How can a small protein hold on to a site that mixes an exposed strand edge with a helix bearing both greasy and positively charged side chains? The strand offers backbone hydrogen bonds, while the helix presents surfaces to cover and charges to accommodate. Our target is a PH domain-containing protein from Plasmodiidae, and our binder is a 66-residue minibinder.

Target sequence: MFKMEIVNEGWVFKQSKYLKRLRKRYIILTKNFICSFKSEYYQGEKPTEILYLNKFTELTSMDDIRKIKSISSELGLEDIHLFNVCYNNRKILFATMDKDEKNKWIRHISKQMIRPTVLVNE

Starting binder: DPRDELRSTLRYLLSAIAKSVSHLIIRVFEEDGINYLSVKTDDGVKIAPYDAAMLDLIDAEFDAAQ

Predicted complex (target, then binder):
């Protein structure tokens, strides 16, 4: 894997691209992209997905109790915390087991979305 | 000072994001060459323009919310 400046990283449940199933993924956020991996030992490994931040238009704290209950049932987990992004007109759902981790992801992702330098080719 | 008012509005929006208030929806978009940050909370939607000169404010607000 590259030696990039990592803004945030950690395990989350992330909705897969084609099957739309929540999968446990190790997520790396940089200034330019999010990469997802099957393992925390990601160096030299092929990511399962690369999401470019200049294609992000929306970030939502998903607090709908019915959606939370549905995902909780799917994962067999309680006390989950959801957020989603809109990426190139595709909504991607994420779930964490810790509210502080959800808040940290929202803060870091939104900070990178707000910075215009990626889009302007500085 | 109009610049102070714009920075104050942006500061408010960034603080709402950092506090992770309920039902938060964050959008970014460009219109007529101007970047906008739109934040929805339970109290409604607020929008603020921003540019590269405000990146120091953005960094400072996120750091302060730690």
């Amino acid at each position: 894997m590259f030696k990039m400046e990592i803004v945030n990283e950690g395990w989350v449940f992330k909705q897969s691209k084609y099957l739309k199933r929540l999968r446990k993924r190790y997520i790396i956020l940089t200034k330019n992209f999010i990469c997802s991996f099957k393992s925390e030992y990601y160096q030299g490994e092929k990511p399962t997905e690369i999401l470019y931040l200049n294609k992000f238009t929306e970030l939502t704290s998903m607090d709908d109790i019915r959606k939370i209950k549905s995902i909780s049932s799917e994962l067999g987990l309680e006390d989950i915390h959801l957020f989603n992004v809109c990426y190139n007109n595709r909504k991607i759902l994420f779930a964490t087991m810790d509210k502080d981790e959800k808040n940290k992801w929202i803060r870091h992702i939104s900070k990178q979305m707000i910075r215009p330098t990626v889009l302007v080719n500085e | 000072d109009p610049r102070d008012e714009l920075r104050s509005t942006l500061r408010y929006l960034l603080s709402a994001i950092a506090k992770s208030v309920s039902h938060l929806i964050i959008r970014v978009f460009e219109e007529d060459g101007i970047n906008y940050l739109s934040v929805k909370t339970d109290d409604g939607v607020k929008i603020a323009p921003y540019d590269a000169a405000m990146l120091d404010l953005i960094d400072a607000e996120f750091d302060a919310a730690q």

Every structure and outcome here is a model's prediction, and none has been checked by experiment.

At the start, the binder's first strand pairs with target residues T57 to S61, and its second helix lies against target R107, K111, I114, R115 and P116. Each trial mutates the parent, meaning the best design so far.

Q: In trial 1, is V28->E, on the binder's first strand, expected to gain or lose affinity?

A: Expected to gain. Glutamate keeps the backbone hydrogen bond to target T57 but gives up valine's packing on M113 and I114. Binder I17 gains packing on target I106 and R107, while binder D59 loses its salt bridge to K111. This exchange does not clearly explain the gain. The variant becomes the parent.

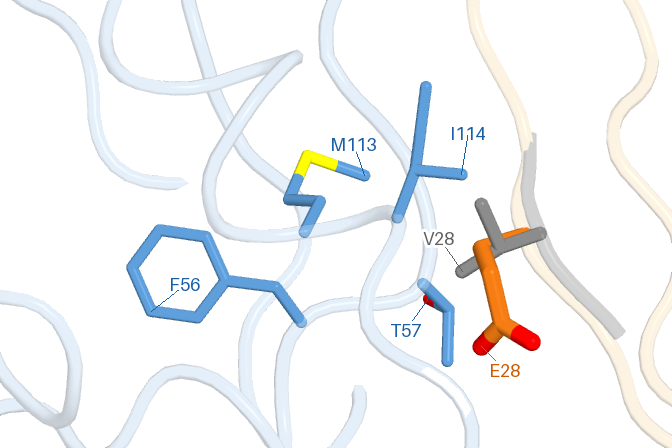
V28->E near target T57, M113 and I114, with the old side chain gray, the new one orange and target residues blue. In every panel, a dashed line is a polar contact in that particular model; only those that persist from model to model count as bonds in the text.

Q: Is trial 2, S20->K/I25->V/Y50->E, affinity-enhancing, reducing or neutral?

A: Strongly reducing, by prediction, with no reliable placement of the binder. In the parent, loop residue S20 hydrogen-bonds to target N103, strand residue I25 rests on E58, and loop residue Y50 covers I114 and P116. A charge would cover that nonpolar pair poorly, but we cannot single out one mutation.

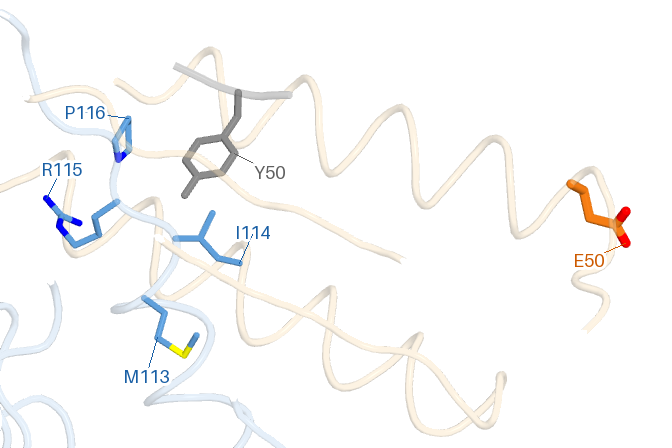
Y50->E, overlaid on the parent's pose, near target I114 and P116.

Q: Is binding lost in trial 3, with I17->K in the first helix?

A: Yes, predicted binding falls sharply, and no dependable complex emerges. Isoleucine lies against target N103, I106 and R107. Lysine probably spoils that packing and brings a positive charge close to the arginine.

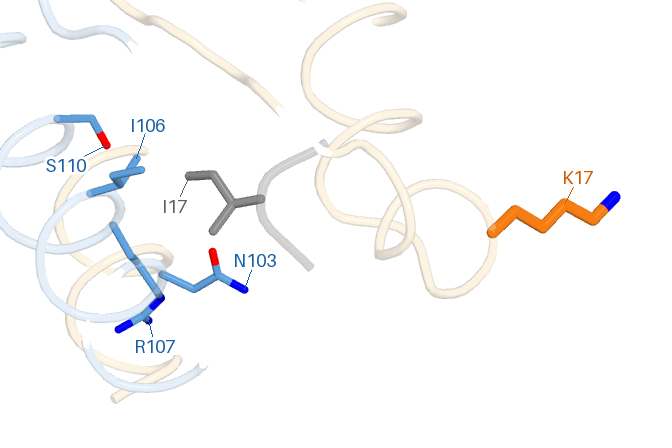
I17->K, overlaid on the parent's pose, near target N103, I106 and R107.

Q: Does L13->N, also in the first helix, hurt binding in trial 4?

A: Yes, badly in the model, which cannot settle on a pose. Leucine only grazes target S110 and I114, so direct contacts explain little. It may instead support the binder's hydrophobic core, where a polar amide would fit poorly.

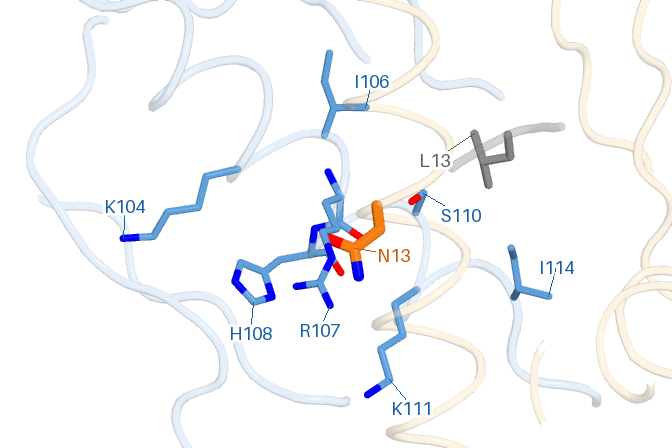
L13->N, overlaid on the parent's pose, near target S110 and I114.

Q: Should we expect a gain or a loss from L13->P in trial 5?

A: Expect a large loss of affinity, again without a credible pose. Like asparagine, proline removes the leucine's nonpolar bulk, and it also lacks the backbone NH that a helix needs. Both results suggest a structural role for L13.

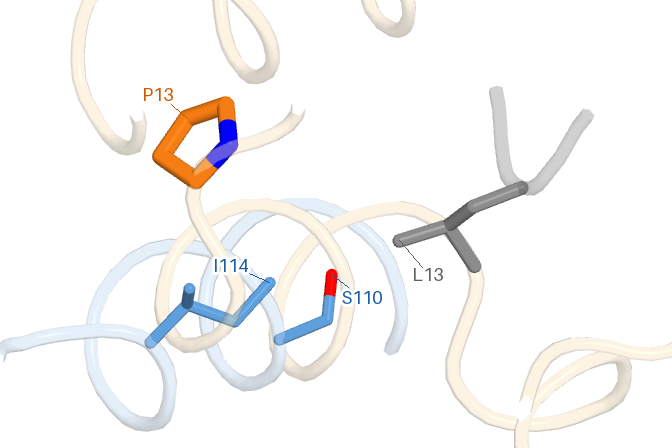
L13->P, overlaid on the parent's pose, near target S110 and I114.

Q: How should we categorise trial 6, I58->A/D59->L/F62->V, all in the second helix?

A: As strongly affinity-reducing in the prediction, with the docking left uncertain. Binder I58 sits on target I114, F62 spans R107, K111 and I114, and D59 just brushes K111. Shrinking two hydrophobic side chains and removing an acid plausibly weakens this face, though their shares are unknown.

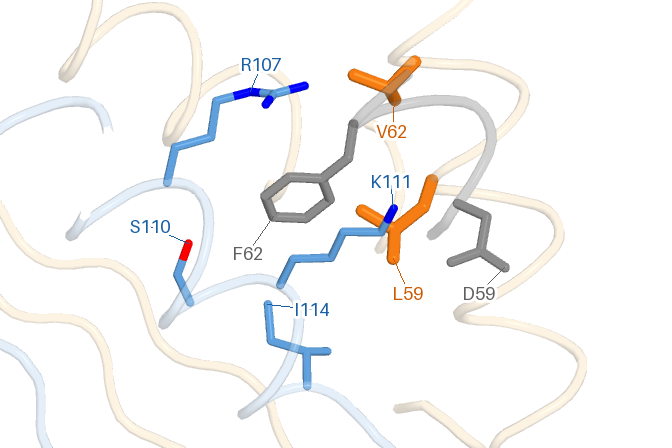
F62->V and D59->L, overlaid on the parent's pose, near target R107, K111 and I114.

Q: Is binding lost with L24->M, on the first strand, in trial 7?

A: Yes, predicted binding declines. Methionine keeps the backbone bond to target S61 and adds packing on S61 and I106, while binder S20 reaches K99. However, binder H23 loses its backbone hydrogen bond to target D63. Extra contact need not mean a better fit.

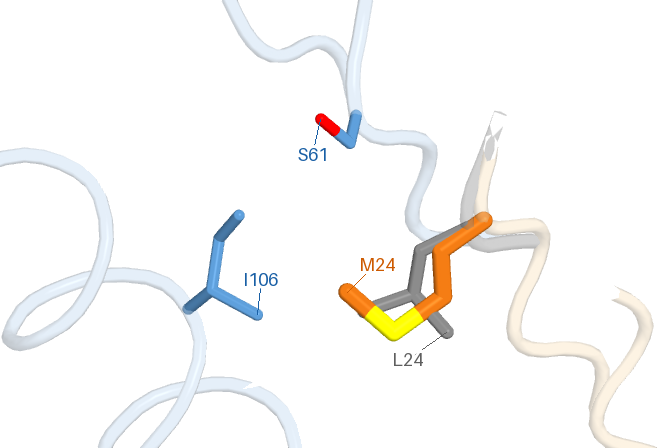
L24->M beside target S61 and I106.

Q: Does the loop mutation S22->T hurt binding in trial 8?

A: No, computed binding is essentially unchanged. Serine hardly reaches target D63, and threonine, with its extra methyl, leans on it to no evident benefit. The parent stays.

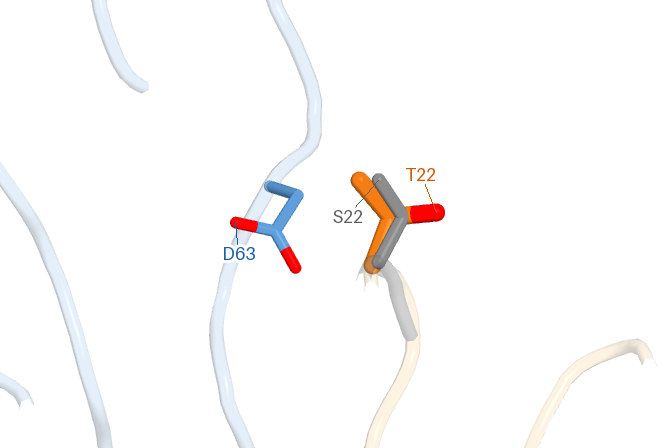
S22->T beside target D63.

Q: In trial 9, is L55->E, in the second helix, likely to raise or lower the predicted affinity?

A: It is predicted to raise it. Leucine packs on target R115 and P116. Glutamate gives up P116 but still lies along R115 and now forms a salt bridge with it, a plausible source of the gain. Elsewhere, binder S22 takes over from H23 in hydrogen-bonding to target D63 and packs against it, while H23 settles on M62. This is the new parent.

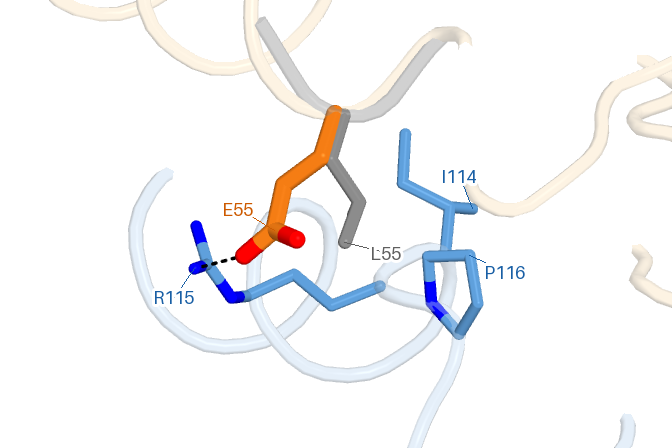
L55->E beside target R115 and P116.

Q: Where does trial 10 fall, with I58->M in the same helix?

A: It is predicted to reduce affinity greatly. Methionine retains target I114 and reaches P116, but the new contacts of binder S22 and H23 disappear. Perhaps the flexible chain seats the helix less well than branched isoleucine.

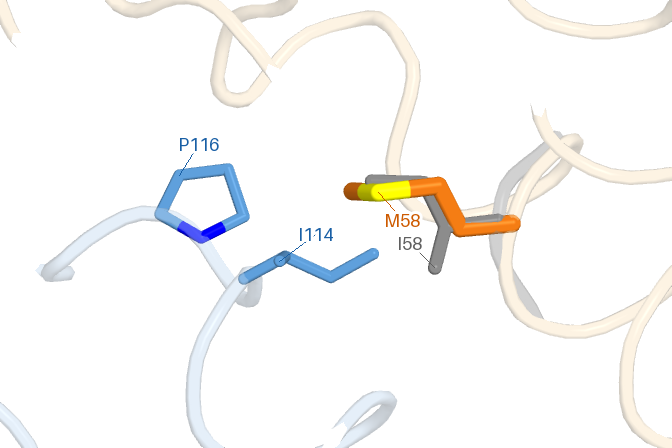
I58->M beside target I114 and P116.

Q: Is binding lost in trial 11, with H23->V/E28->V/D32->N?

A: Yes, modelled binding declines. On the first strand, V23 gives up histidine's packing on target M62, while V28 packs on T57, M113 and I114. Loop position 32 has no lasting target contact either way. In the first helix, binder L14 shifts from target R107 to I114 and I17 loses N103, though binder S20 now packs there. No single cause stands out.

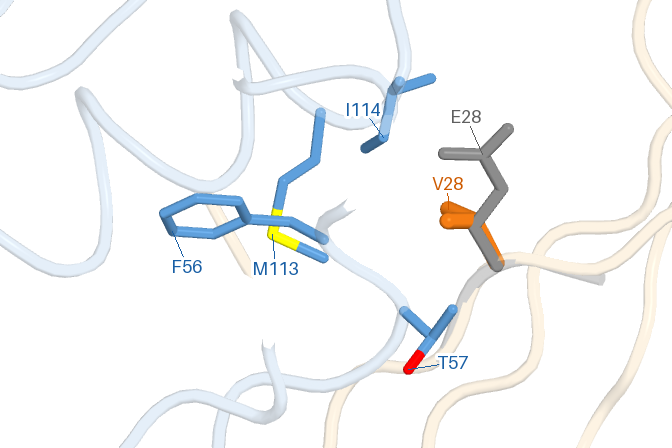
E28->V beside target T57, M113 and I114.

Q: Does D1->S, at the binder's N-terminus, hurt binding in trial 12?

A: Yes, it hurts predicted binding. Neither residue holds on to the target. The contacts of binder S22 and H23 revert as in trial 10, but why so remote a mutation should do this is unclear.

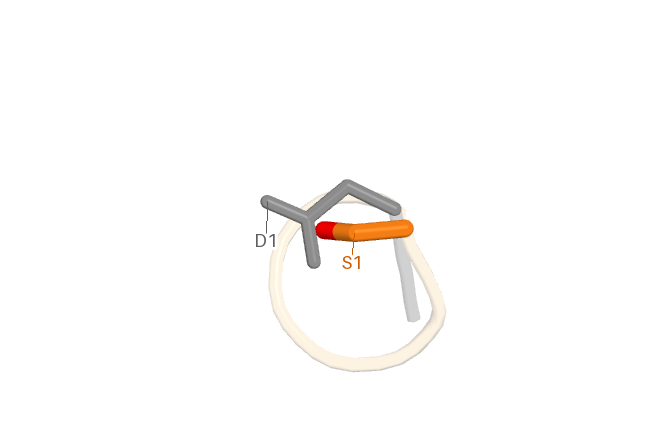
D1->S, with no target residue close enough to be drawn.

Q: Is trial 13, H23->V/E28->V/A53->D, expected to gain or lose affinity?

A: Expected to lose a great deal. The contacts change just as in trial 11, and loop position 53 stays clear of the target. They therefore cannot explain the steeper fall, which might reflect an effect of aspartate within the binder.

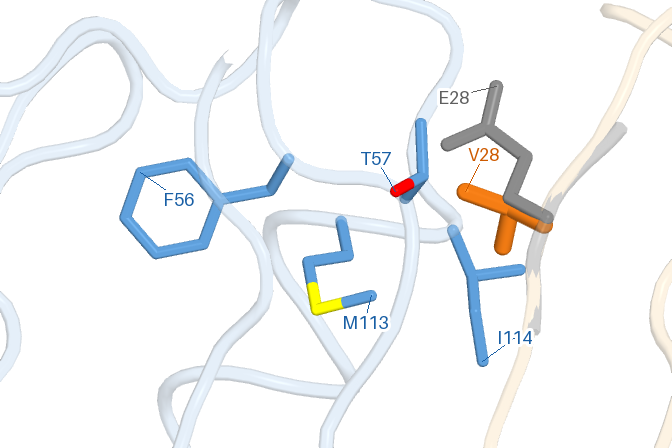
E28->V near target T57, M113 and I114.

Q: Which category fits trial 14, the loop mutation S20->T?

A: Strongly affinity-reducing, as computed. Threonine preserves the hydrogen bond to target N103 and adds packing on K99, yet binder S22 and H23 let go of target D63 and M62. This loop may have little room for a larger side chain.

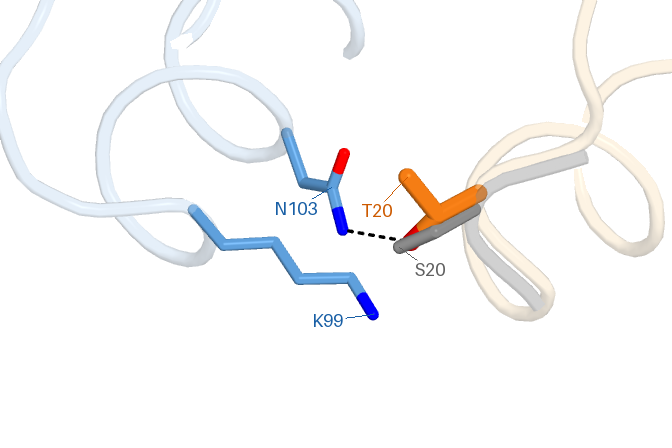
S20->T beside target K99 and N103.

Q: Is binding lost with Y50->F, in another loop, in trial 15?

A: Yes, it is predicted to decline. Without the hydroxyl, the ring keeps target I114 but loses P116. Binder I26 gains target S110, while S22 and H23 revert again. Tyrosine seems to cover the end of the target helix better.

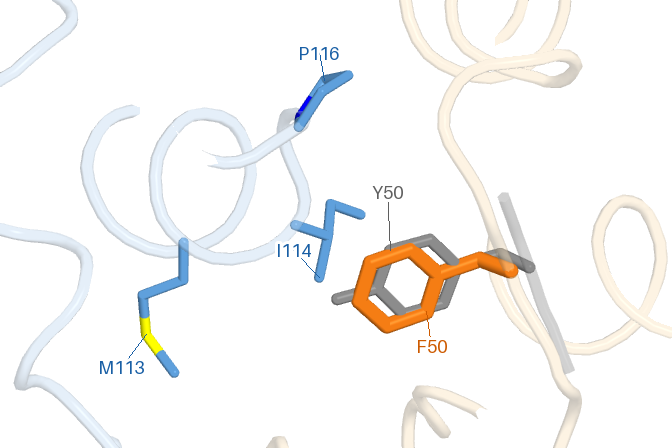
Y50->F near target I114 and P116.

Q: Does L14->N/I17->A/F62->G hurt binding in trial 16?

A: Yes, severely in the prediction, leaving no trustworthy pose. These three helical residues all pack on target R107 in the parent, with I17 also covering I106 and F62 covering I114. Together the mutations probably strip away too much nonpolar surface.

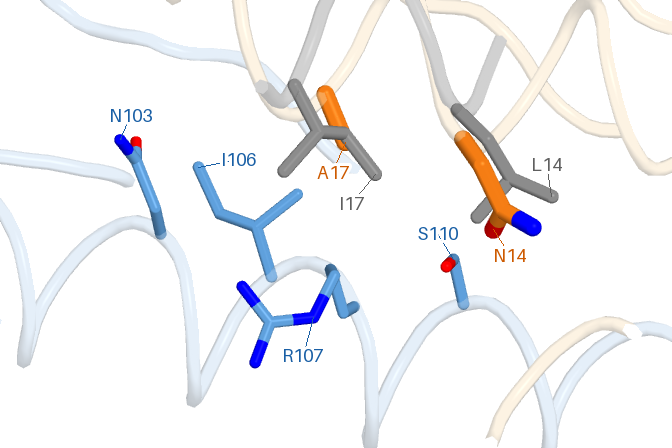
I17->A and L14->N near target N103, I106 and R107.

Q: What is likely from trial 17, L14->Y/L24->N/R27->K, a gain or a loss?

A: A large predicted loss of affinity, with the binder's position unresolved. Helix residue L14 had packed on target R107, while on the strand L24 paired with S61 and R27 formed a salt bridge to E58. Tyrosine adds bulk, asparagine favors strands less and lysine alters the bridge's geometry, so any could contribute.

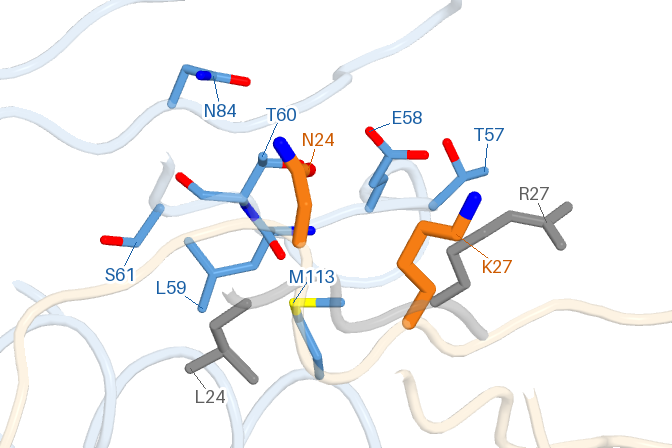
L24->N and R27->K, overlaid on the parent's pose, near target E58 and S61.

Q: How would you categorise trial 18, T9->V/H23->V/E28->V?

A: Affinity-enhancing, by prediction, and it becomes the parent. V28 again packs on target T57, M113 and I114, while V23 only skims S61 and M62. This time binder L14 and I17 keep the contacts they lost in trials 11 and 13. V9, in the first helix, makes no sustained target contact and may help by firming up the binder, but it is never tried alone.

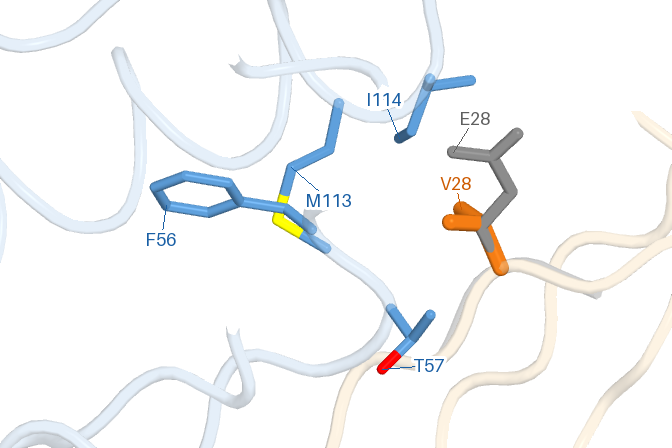
E28->V against target T57, M113 and I114.

Q: Is binding lost in trial 19, with S20->M/L24->Y/R27->Y?

A: Yes, modelled binding drops steeply. Binder M20 packs on target K99 and N103, Y24 on S61 and I106, and Y27 on E58. But the hydrogen bond to N103 and the salt bridge to E58 are gone, and binder I17 and I25 lose some packing. The added bulk apparently cannot replace those interactions.

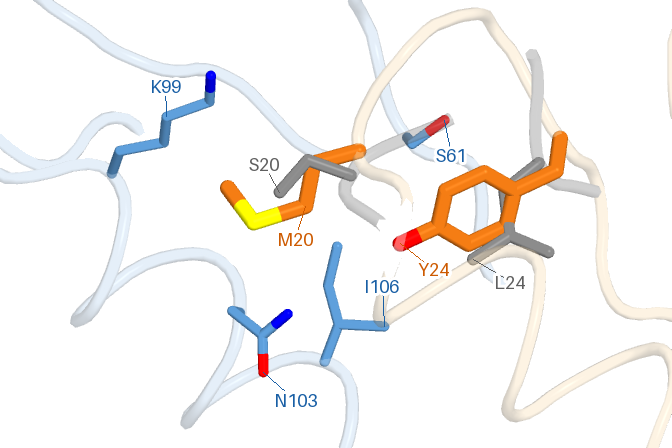
L24->Y and S20->M near target S61, K99, N103 and I106.

The best design overall comes from trial 18. It carries T9->V/H23->V/L55->E, with position 28 back at valine, and is predicted to bind far better than the start, through a confidently modelled interface.

Final binder: DPRDELRSVLRYLLSAIAKSVSVLIIRVFEEDGINYLSVKTDDGVKIAPYDAAMEDLIDAEFDAAQ

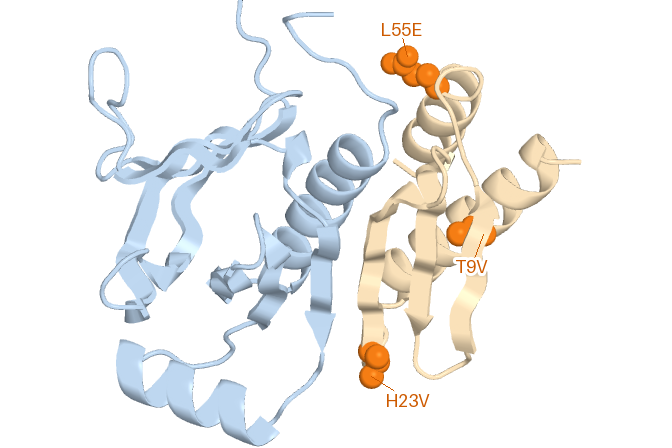
The final complex, with the target pale blue, the binder pale orange and the side chains that differ from the start as orange spheres.

So what does this target want? The predictions favor a binder strand whose positions 24, 26 and 28 pair with the target's S61, L59 and T57 backbone, with binder R27 bridging to target E58. They favor hydrophobic cover for the target helix, with binder I17 on I106 and R107, and L37, Y50, I58 and F62 around I114. Position 28 can work with valine or glutamate, depending on context. Acids suit the basic rim, where binder E55, D59 and D63 meet target R115 and K111.

The predictions also favor a small hydrogen-bonding serine at binder position 20 and leucine at 13. They argue against lysine at 17, methionine at 24 or 58, phenylalanine at 50, and enlarging side chains merely to add contacts.